Student: The target is the FKBP-type PPIase domain of trigger factor from Anaeromyxobacter sp.

Target sequence: DDWAVIDHEGTIDGKPFEGGKAEGVTVKVAPGAISDGNLEALKGKKLGETVELDEPFPEDHRVEQLRGKTAHMKVTLKALKTRQLP

Starting minibinder: SGLLFGMSEEEARRDKRRYKRSSKSVDRKFKYLLKSKSYTADDARDLIAEIKQLMRDFPAYHQALAPVLAVTERLLRKAQ

This is the structural model for those sequences.
């Protein structure tokens, strides 16, 4: 399986929220993942390119402050890796 | 192999059902940490490990889980 390294940063009404920002996150590129919108939007982009998208949080989200909110997400592609771990 | 993206609608529904089943323990434990006045650092560490595993198993839900992880990490720091 292939892996991507991404940075992401989210805001709600222009303000950051806890857990909205992370750098150097290694995520598995898996066929059929629901948040493929983030990874699909990066398809065809060069390393270092940032895509912007809206991520709605459900009304029953575990973190109360996020319920029913929509985050503006910036996702930056840092690397694409073929998984070849010794 | 190359990068593969996308899910059929049916695959997405199956993934969502699996995620809901697999996340019940996290749901229960997170509610406990939020309500408890006496949770331990070990409680928070155990939950952090479970959240990270869930994020690995269900990459589509990374964005939904990242805030849960961050709050739990804050709760760990408070218990130490």
């Amino acid at each position: 399986d292939d892996w991507a390294v991404i940075d992401h940063e989210g805001t709600i009404d222009g303000k950051p929220f806890e857990g909205g920002k992370a750098e150097g996150v290694t995520v598995k590129v898996a066929p059929g993942a629901i948040s493929d919108g983030n990874l699909e939007a990066l398809k065809g982009k060069k390393l270092g390119e940032t895509v912007e998208l809206d991520e709605p949080f459900p009304e029953d989200h575990r973190v109360e402050q996020l319920r029913g909110k929509t985050a503006h997400m910036k996702v930056t592609l840092k690397a694409l890796k073929t998984r070849q771990l010794p | 192999s190359g990068l593969l993206f996308g899910m059929s609608e049916e695959e997405a529904r199956r993934d969502k059902r699996r995620y809901k089943r697999s996340s019940k323990s996290v749901d229960r434990k997170f509610k406990y940490l939020l309500k408890s006045k006496s949770y331990t650092a070990d409680d928070a560490r155990d939950l952090i490990a479970e959240i990270k595993q869930l994020m690995r198993d269900f990459p589509a839900y990374h964005q939904a889980l990242a805030p849960v992880l961050a709050v739990t990490e804050r709760l760990l720091r408070k218990a130490q």

Tutor: All structures and effects on binding here are computed estimates, untested by experiment.

Student: What does F30Y do? F30, in the binder's first helix, rests against R62 and V63 in a target loop.

Tutor: It is predicted to impair binding. Y30 keeps R62 but loses V63, the binder shifts, and its M7 leaves target G32. The added hydroxyl may be a poor fit beside the nonpolar valine. The starting design remains the running best.

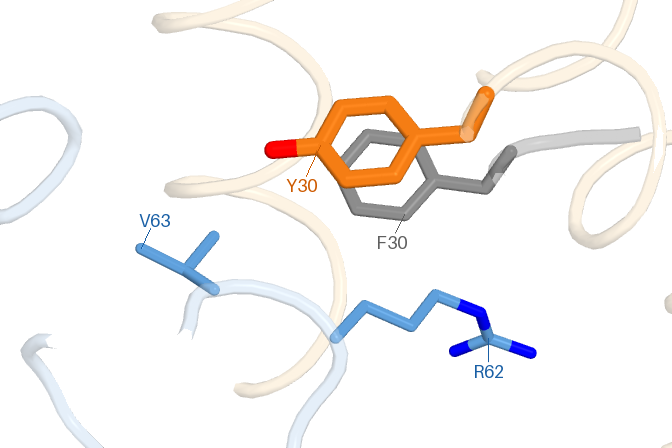
F30Y beside target R62 and V63, with the old side chain gray, the new one orange and target residues blue. Each close-up shows one of several predicted models, with close polar atoms joined by dashes; some don't hold up in repeat predictions, and the text doesn't count them.

Student: And H62S, in the binder's third helix? The histidine hydrogen-bonds to H8 and lies against V25, both on target strands.

Tutor: Predicted affinity decreases. S62 makes no lasting contact, and binder F5 loses target K43. Serine is probably too short to reach H8 and has no ring to cover the valine.

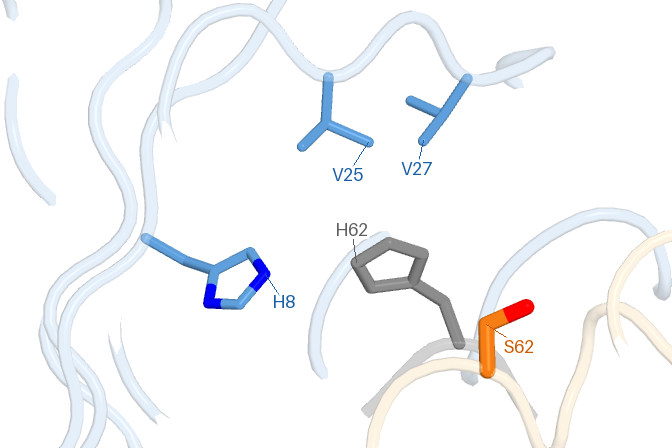
H62S with target H8, V25 and V27.

Student: Suppose we combine D15I, L34E, A66L and A70H. Binder D15 has no regular partner, L34 grazes target R62, A66 grazes G19, and A70 sits against E18.

Tutor: The modelled interface deteriorates sharply, with no reliable placement of the binder. Larger side chains may crowd the target's E18–G19 loop, but no single edit can be blamed.

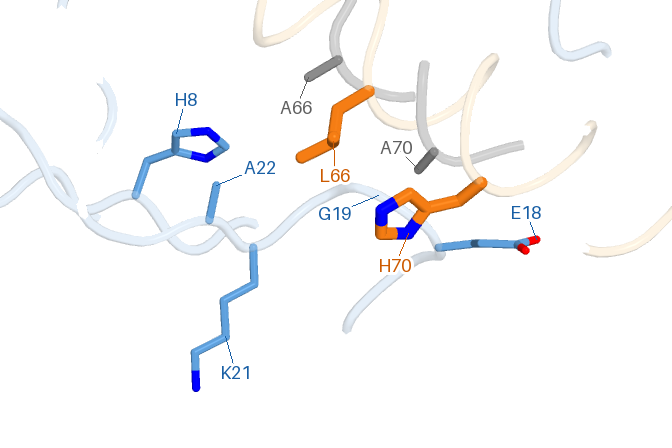
A70H and A66L near target E18, G19, K21 and A22.

Student: What about A64D, in the third helix? The alanine's backbone hydrogen-bonds to target H61.

Tutor: This edit is predicted to improve binding. With a shift in pose, D64 keeps the backbone bond, adds another hydrogen bond to H61 and forms a salt bridge with target R62. A carboxylate likely suits this spot because it can engage both histidine and arginine, which a methyl group cannot. The mutant becomes the running best.

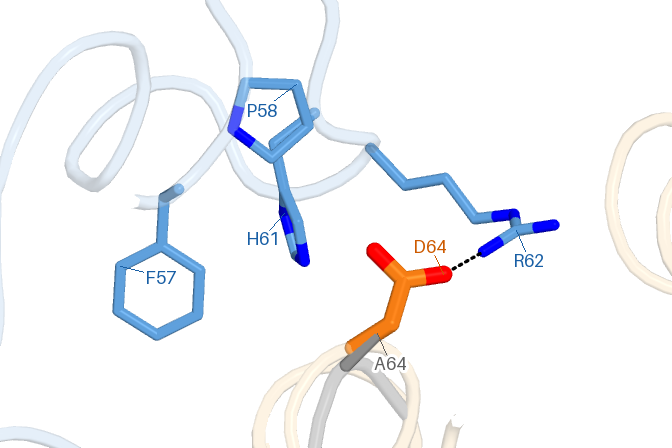
A64D with target F57, P58, H61 and R62.

Student: On that background, how do G2D, D27F, F30L and Q63D fare? Binder G2 has no stable contact, D27 forms a salt bridge with target R62, F30 touches R62 and V63, and Q63 lies against E55.

Tutor: Predicted affinity falls steeply, and the binder's position is uncertain. Removing an acidic partner of R62 and placing a negative charge near E55 could both contribute.

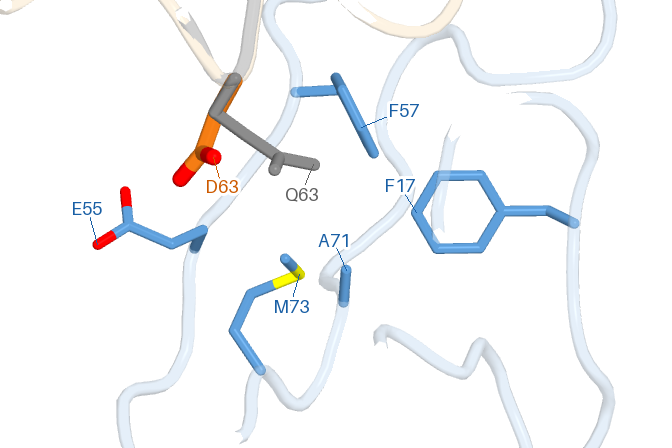
Q63D laid onto the earlier design's pose, near target F17, E55, F57 and M73.

Student: Take S1A, L3Q, Q63V and A70P. In the running best, S1 and L3 hold nothing on the target, while Q63 meets E55 and A70 meets E18.

Tutor: Together they are predicted to destabilize the complex. V63 of the binder touches target F57 instead, and P70 keeps E18. The pose moves: binder A60 gains target A33, but F30 loses target V63 and H62 loses its bond to H8. Proline may distort the third helix, though its effect isn't isolated.

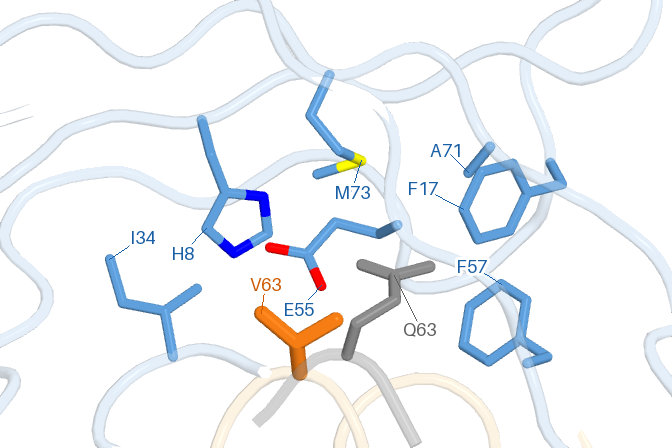
Q63V among target H8, F17, E55, F57 and M73.

Student: What happens with F5Q, F30L, H62F and A70V? Binder F5 now lacks a steady contact. F30 covers target R62 and V63, H62 engages H8 and V25, and A70 touches E18.

Tutor: They are predicted to impair binding severely, and no dependable pose emerges. Phenylalanine cannot reproduce histidine's side-chain hydrogen bond, which may be part of the reason.

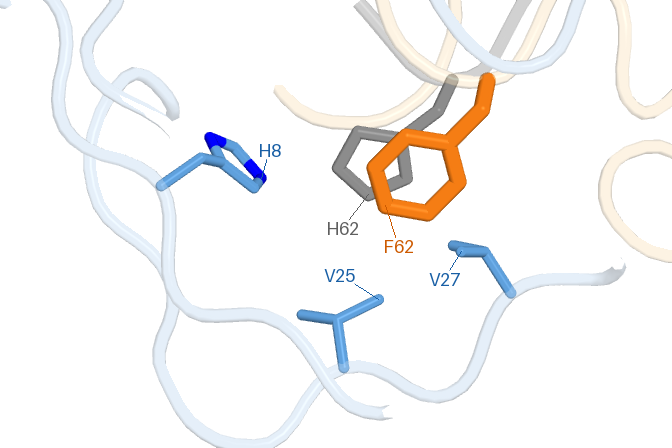
H62F beside target H8, V25 and V27.

Student: And D27A alone? This first-helix aspartate lies against target R62 and pairs with its charge.

Tutor: Predicted affinity decreases greatly. A27 still touches R62, but the salt bridge is gone. The binder shifts, its A60 picks up target A33, and its Y19 stops hydrogen-bonding to R62. The aspartate probably both attracts the arginine and holds it in place for other partners.

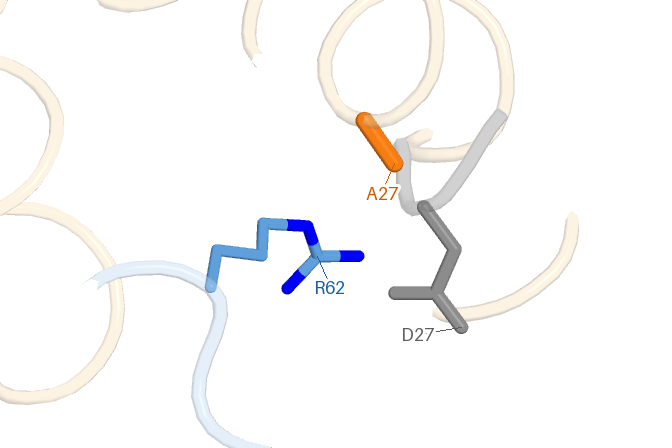
D27A next to target R62.

Student: How about R74Y? The arginine, in the binder's third helix, leans on target E18 and makes a salt bridge with it.

Tutor: The complex is predicted to be strongly destabilized. Y74 keeps no consistent contact, and the pose changes. A neutral, rigid ring apparently cannot replace a flexible positive side chain opposite this glutamate.

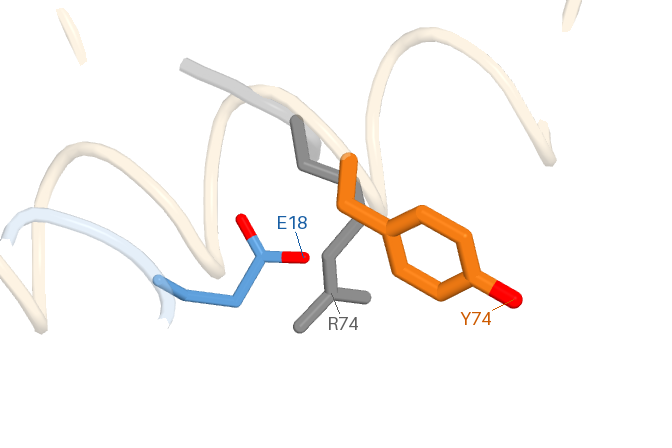
R74Y next to target E18.

Student: Consider S1T, Q63H, L65R and V71A. Binder S1 has no fixed partner and Q63 contacts target E55. L65 only brushes target R62, as V71 does E18 and V63.

Tutor: The modelled interface deteriorates badly, leaving the binding geometry in doubt. An arginine at 65 might repel target R62, but the other edits could matter as much.

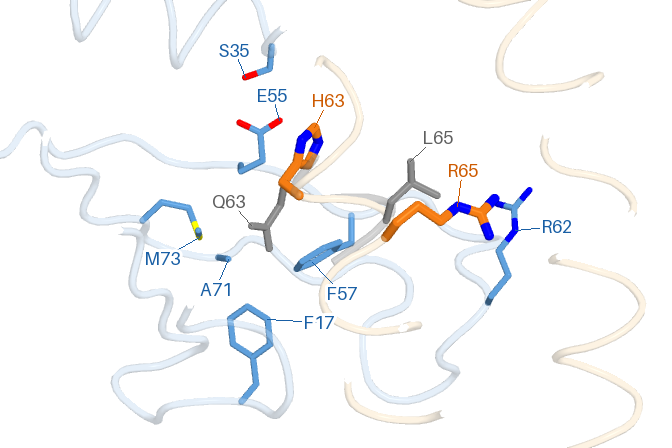
Q63H and L65R near target E55, F57, R62 and M73.

Student: What of D15E, S23R, P67D and R74F? Binder D15 is unpaired, S23 hydrogen-bonds to target R62, P67 nestles against F57, H61 and L66, and R74 pairs with E18.

Tutor: A large drop in affinity is predicted, without a trustworthy pose. Plausible causes include a positive charge beside R62, an acid in a largely nonpolar niche, and removal of E18's charged partner.

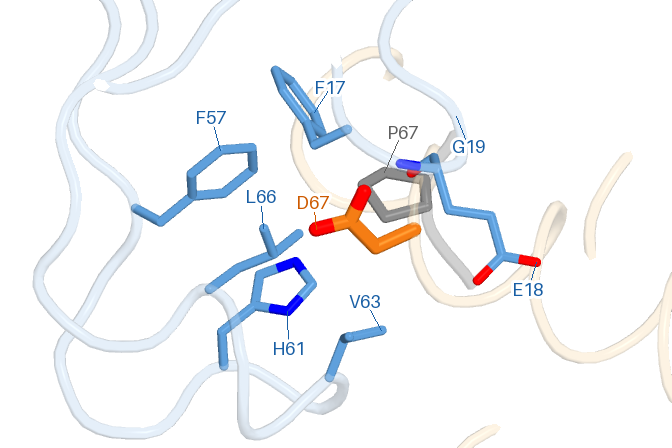
P67D laid onto the earlier design's pose, by target F57, H61, V63 and L66.

Student: Then E11G, Y19Q, F30Y and R74Y? Binder E11 makes no lasting contact, Y19 hydrogen-bonds to target R62, F30 rests on R62 and V63, and R74 bridges to E18.

Tutor: This mutant is predicted to impair binding greatly, and its placement is unresolved. That agrees with the separate results for F30Y and R74Y, but says little about the other two edits.

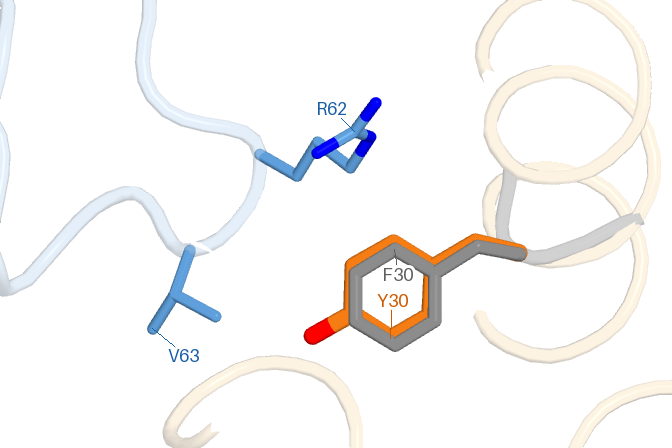
F30Y laid onto the earlier design's pose, with target R62 and V63.

Student: What does A60Y do? The alanine sits in the loop before the binder's third helix, touching target I34.

Tutor: Predicted affinity is essentially unchanged. The pose adjusts, and Y60 merely skims target A30. The ring seems to be tolerated without finding a useful partner, so the running best still carries only A64D.

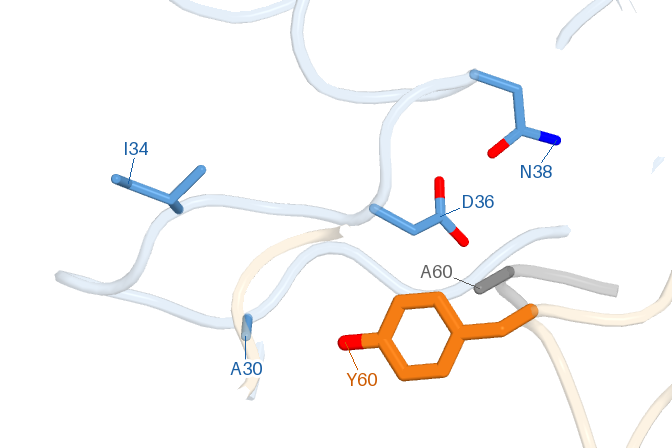
A60Y near target A30, I34, D36 and N38.

Student: How do S8R, D15E, P59H and Q63F turn out? Binder S8 and D15 have no steady partners, P59 in the loop lightly touches target V27 and K28, and Q63 lies against E55.

Tutor: The modelled interface improves, and this becomes the running best. The binder shifts, and its E15 forms a salt bridge with target K28. H59 lies along the target's T26–K28 strand, hydrogen-bonding to the backbone of T26 and, through its own backbone, to that of K28. F63 settles against target H8, L39, E55 and M73, while R8 finds no partner.

Glutamate reaches farther than aspartate, histidine offers hydrogen-bond donors that proline lacks, and phenylalanine suits leucine and methionine. Any of these may help, but the credit belongs to the set.

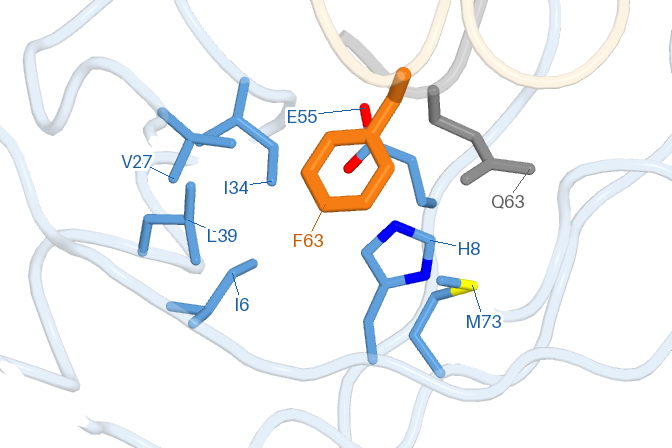
Q63F among target I6, H8, L39, E55 and M73.

Student: From there, what about F30E, D64K, P67A and R74A? F30 covers target R62 and V63, D64 engages H61 and R62, P67 sits against F57, H61 and L66, and R74 pairs with E18.

Tutor: They are predicted to destabilize the complex drastically, with no credible pose. Reversing the charge beside R62, removing E18's partner and reducing nonpolar packing could all play a part.

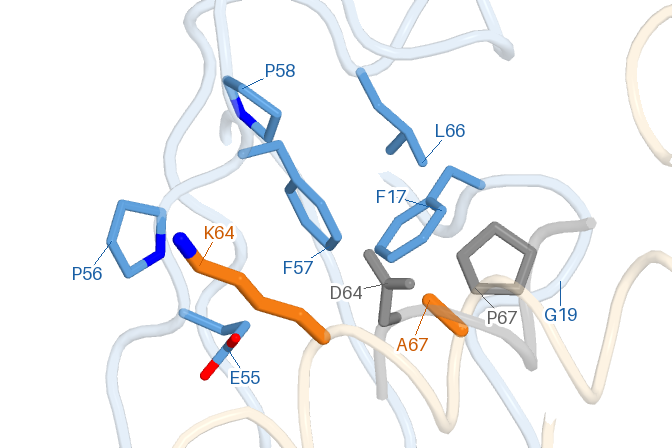
P67A and D64K near target F17, E55, F57 and L66.

Student: And F30E with H59V, A60M and A66K? Besides F30's contacts with target R62 and V63, binder H59 grips the T26–K28 strand, A60 now touches K28, and A66 grazes G19.

Tutor: Predicted affinity decreases markedly. E30 has no stable contact and V59 only skims target K28, though M60 reaches G32 and K66 meets G19. As the binder moves, its H62 loses target V27 and its P67 loses H61. The new contacts probably cannot make up for the lost strand hydrogen bonds and aromatic packing.

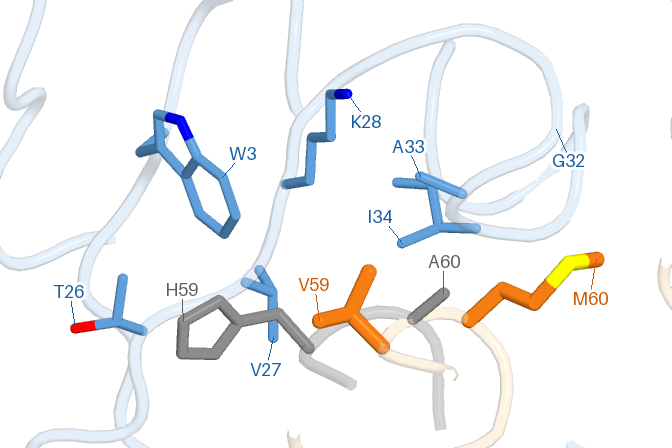
H59V and A60M near target T26, V27, K28 and G32.

Student: What about E15D, P67V, V71I and R74N? Binder E15 pairs with target K28, P67 contacts F57, H61 and L66, V71 touches E18 and V63, and R74 bridges to E18.

Tutor: Although some edits look conservative, the set is predicted to impair binding heavily. D15 loses K28, and N74 hardly reaches E18. V67 keeps target L66 but trades F57 and H61 for F17, G19 and V63. I71 retains its partners, while binder H59 loses target V27. The broken salt bridges are a likely cause, consistent with R74Y.

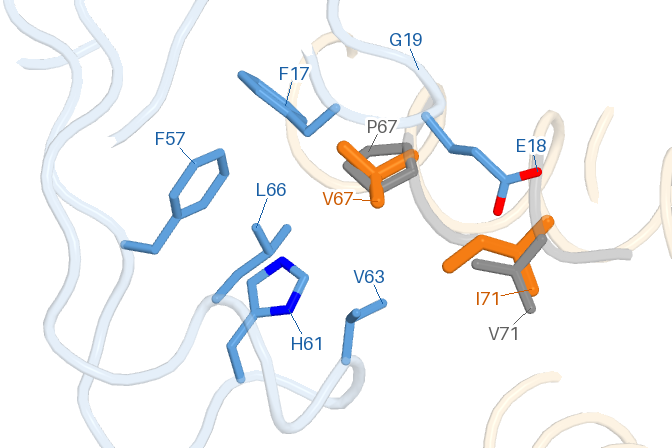
P67V and V71I with target F17, E18, G19, V63 and L66.

Student: Suppose we make R8L, E11Y, H62G and P67R. Binder R8 and E11 lack regular contacts. H62 bonds to target H8 and covers V25 and V27, and P67 fits against F57, H61 and L66.

Tutor: The modelled interface deteriorates severely, and the binder has no well-defined position. Glycine removes the histidine's ring and can loosen a helix, while arginine may be too long and polar for the proline's niche.

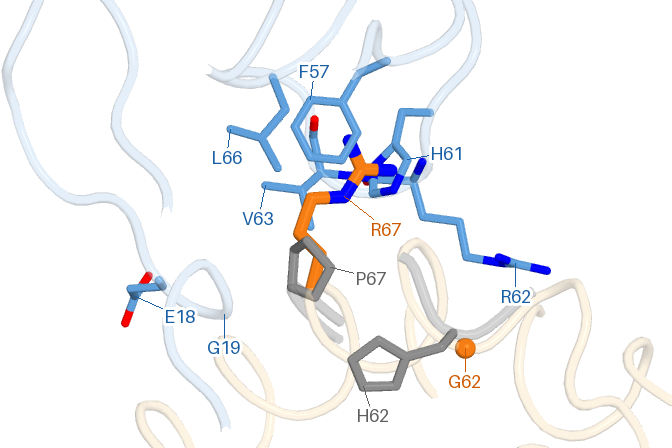
P67R and H62G laid onto the earlier design's pose, with target F57, H61, V63 and L66.

Student: How do Y19D, H59N, H62I and P67N fare? Y19 hydrogen-bonds to target R62, H59 to the T26–K28 strand and H62 to H8, while P67 rests on F57, H61 and L66.

Tutor: Predicted affinity drops a long way, and the pose is unreliable. Several contact points change at once, so their shares of the loss cannot be separated.

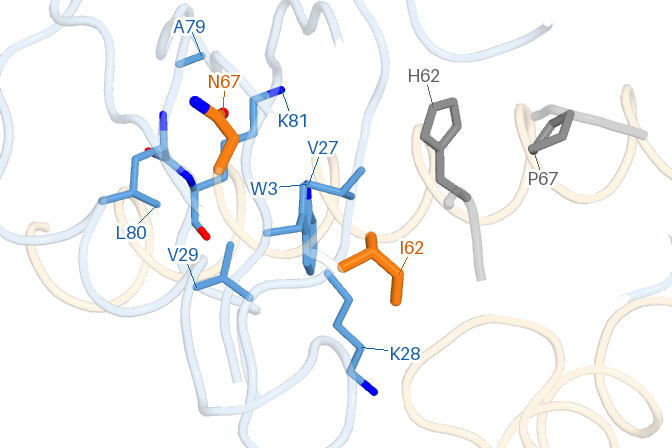
P67N and H62I laid onto the earlier design's pose, with target W3, V27, K28 and V29 drawn.

Student: Which design is best overall?

Tutor: The one carrying A64D together with S8R, D15E, P59H and Q63F. It is predicted to bind much better than the start, with a confidently modelled interface.

Final sequence: SGLLFGMREEEARREKRRYKRSSKSVDRKFKYLLKSKSYTADDARDLIAEIKQLMRDFHAYHFDLAPVLAVTERLLRKAQ

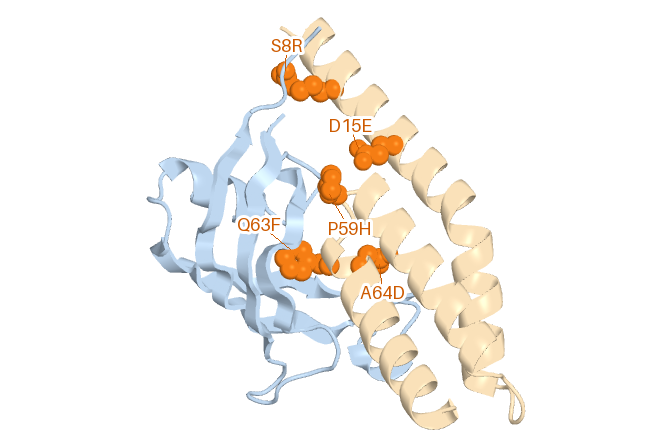
The final complex, with the target pale blue, the binder pale orange and side chains that differ from the start as orange spheres.

Student: So what does this target want from a binder?

Tutor: The predictions favor surrounding target R62 with acids at binder positions 27 and 64, hydrogen-bonding side chains at 19 and 23, and phenylalanine at 30, which also covers target V63. They favor arginine at 74 opposite target E18, and histidine at 62 against target H8, V25 and V27. Single edits support the choices at 27, 30, 62, 64 and 74.

Evidence from combined edits is less specific. It points to glutamate at 15 for target K28, histidine at 59 along that strand, phenylalanine at 63 against target L39 and M73, and a compact proline at 67 against target F57, H61 and L66.

The predictions argue against breaking the salt bridges to R62 or E18, shrinking the histidine at 62, or adding a hydroxyl at 30. More tentatively, they discourage positive charges near target R62 and polar side chains at 67.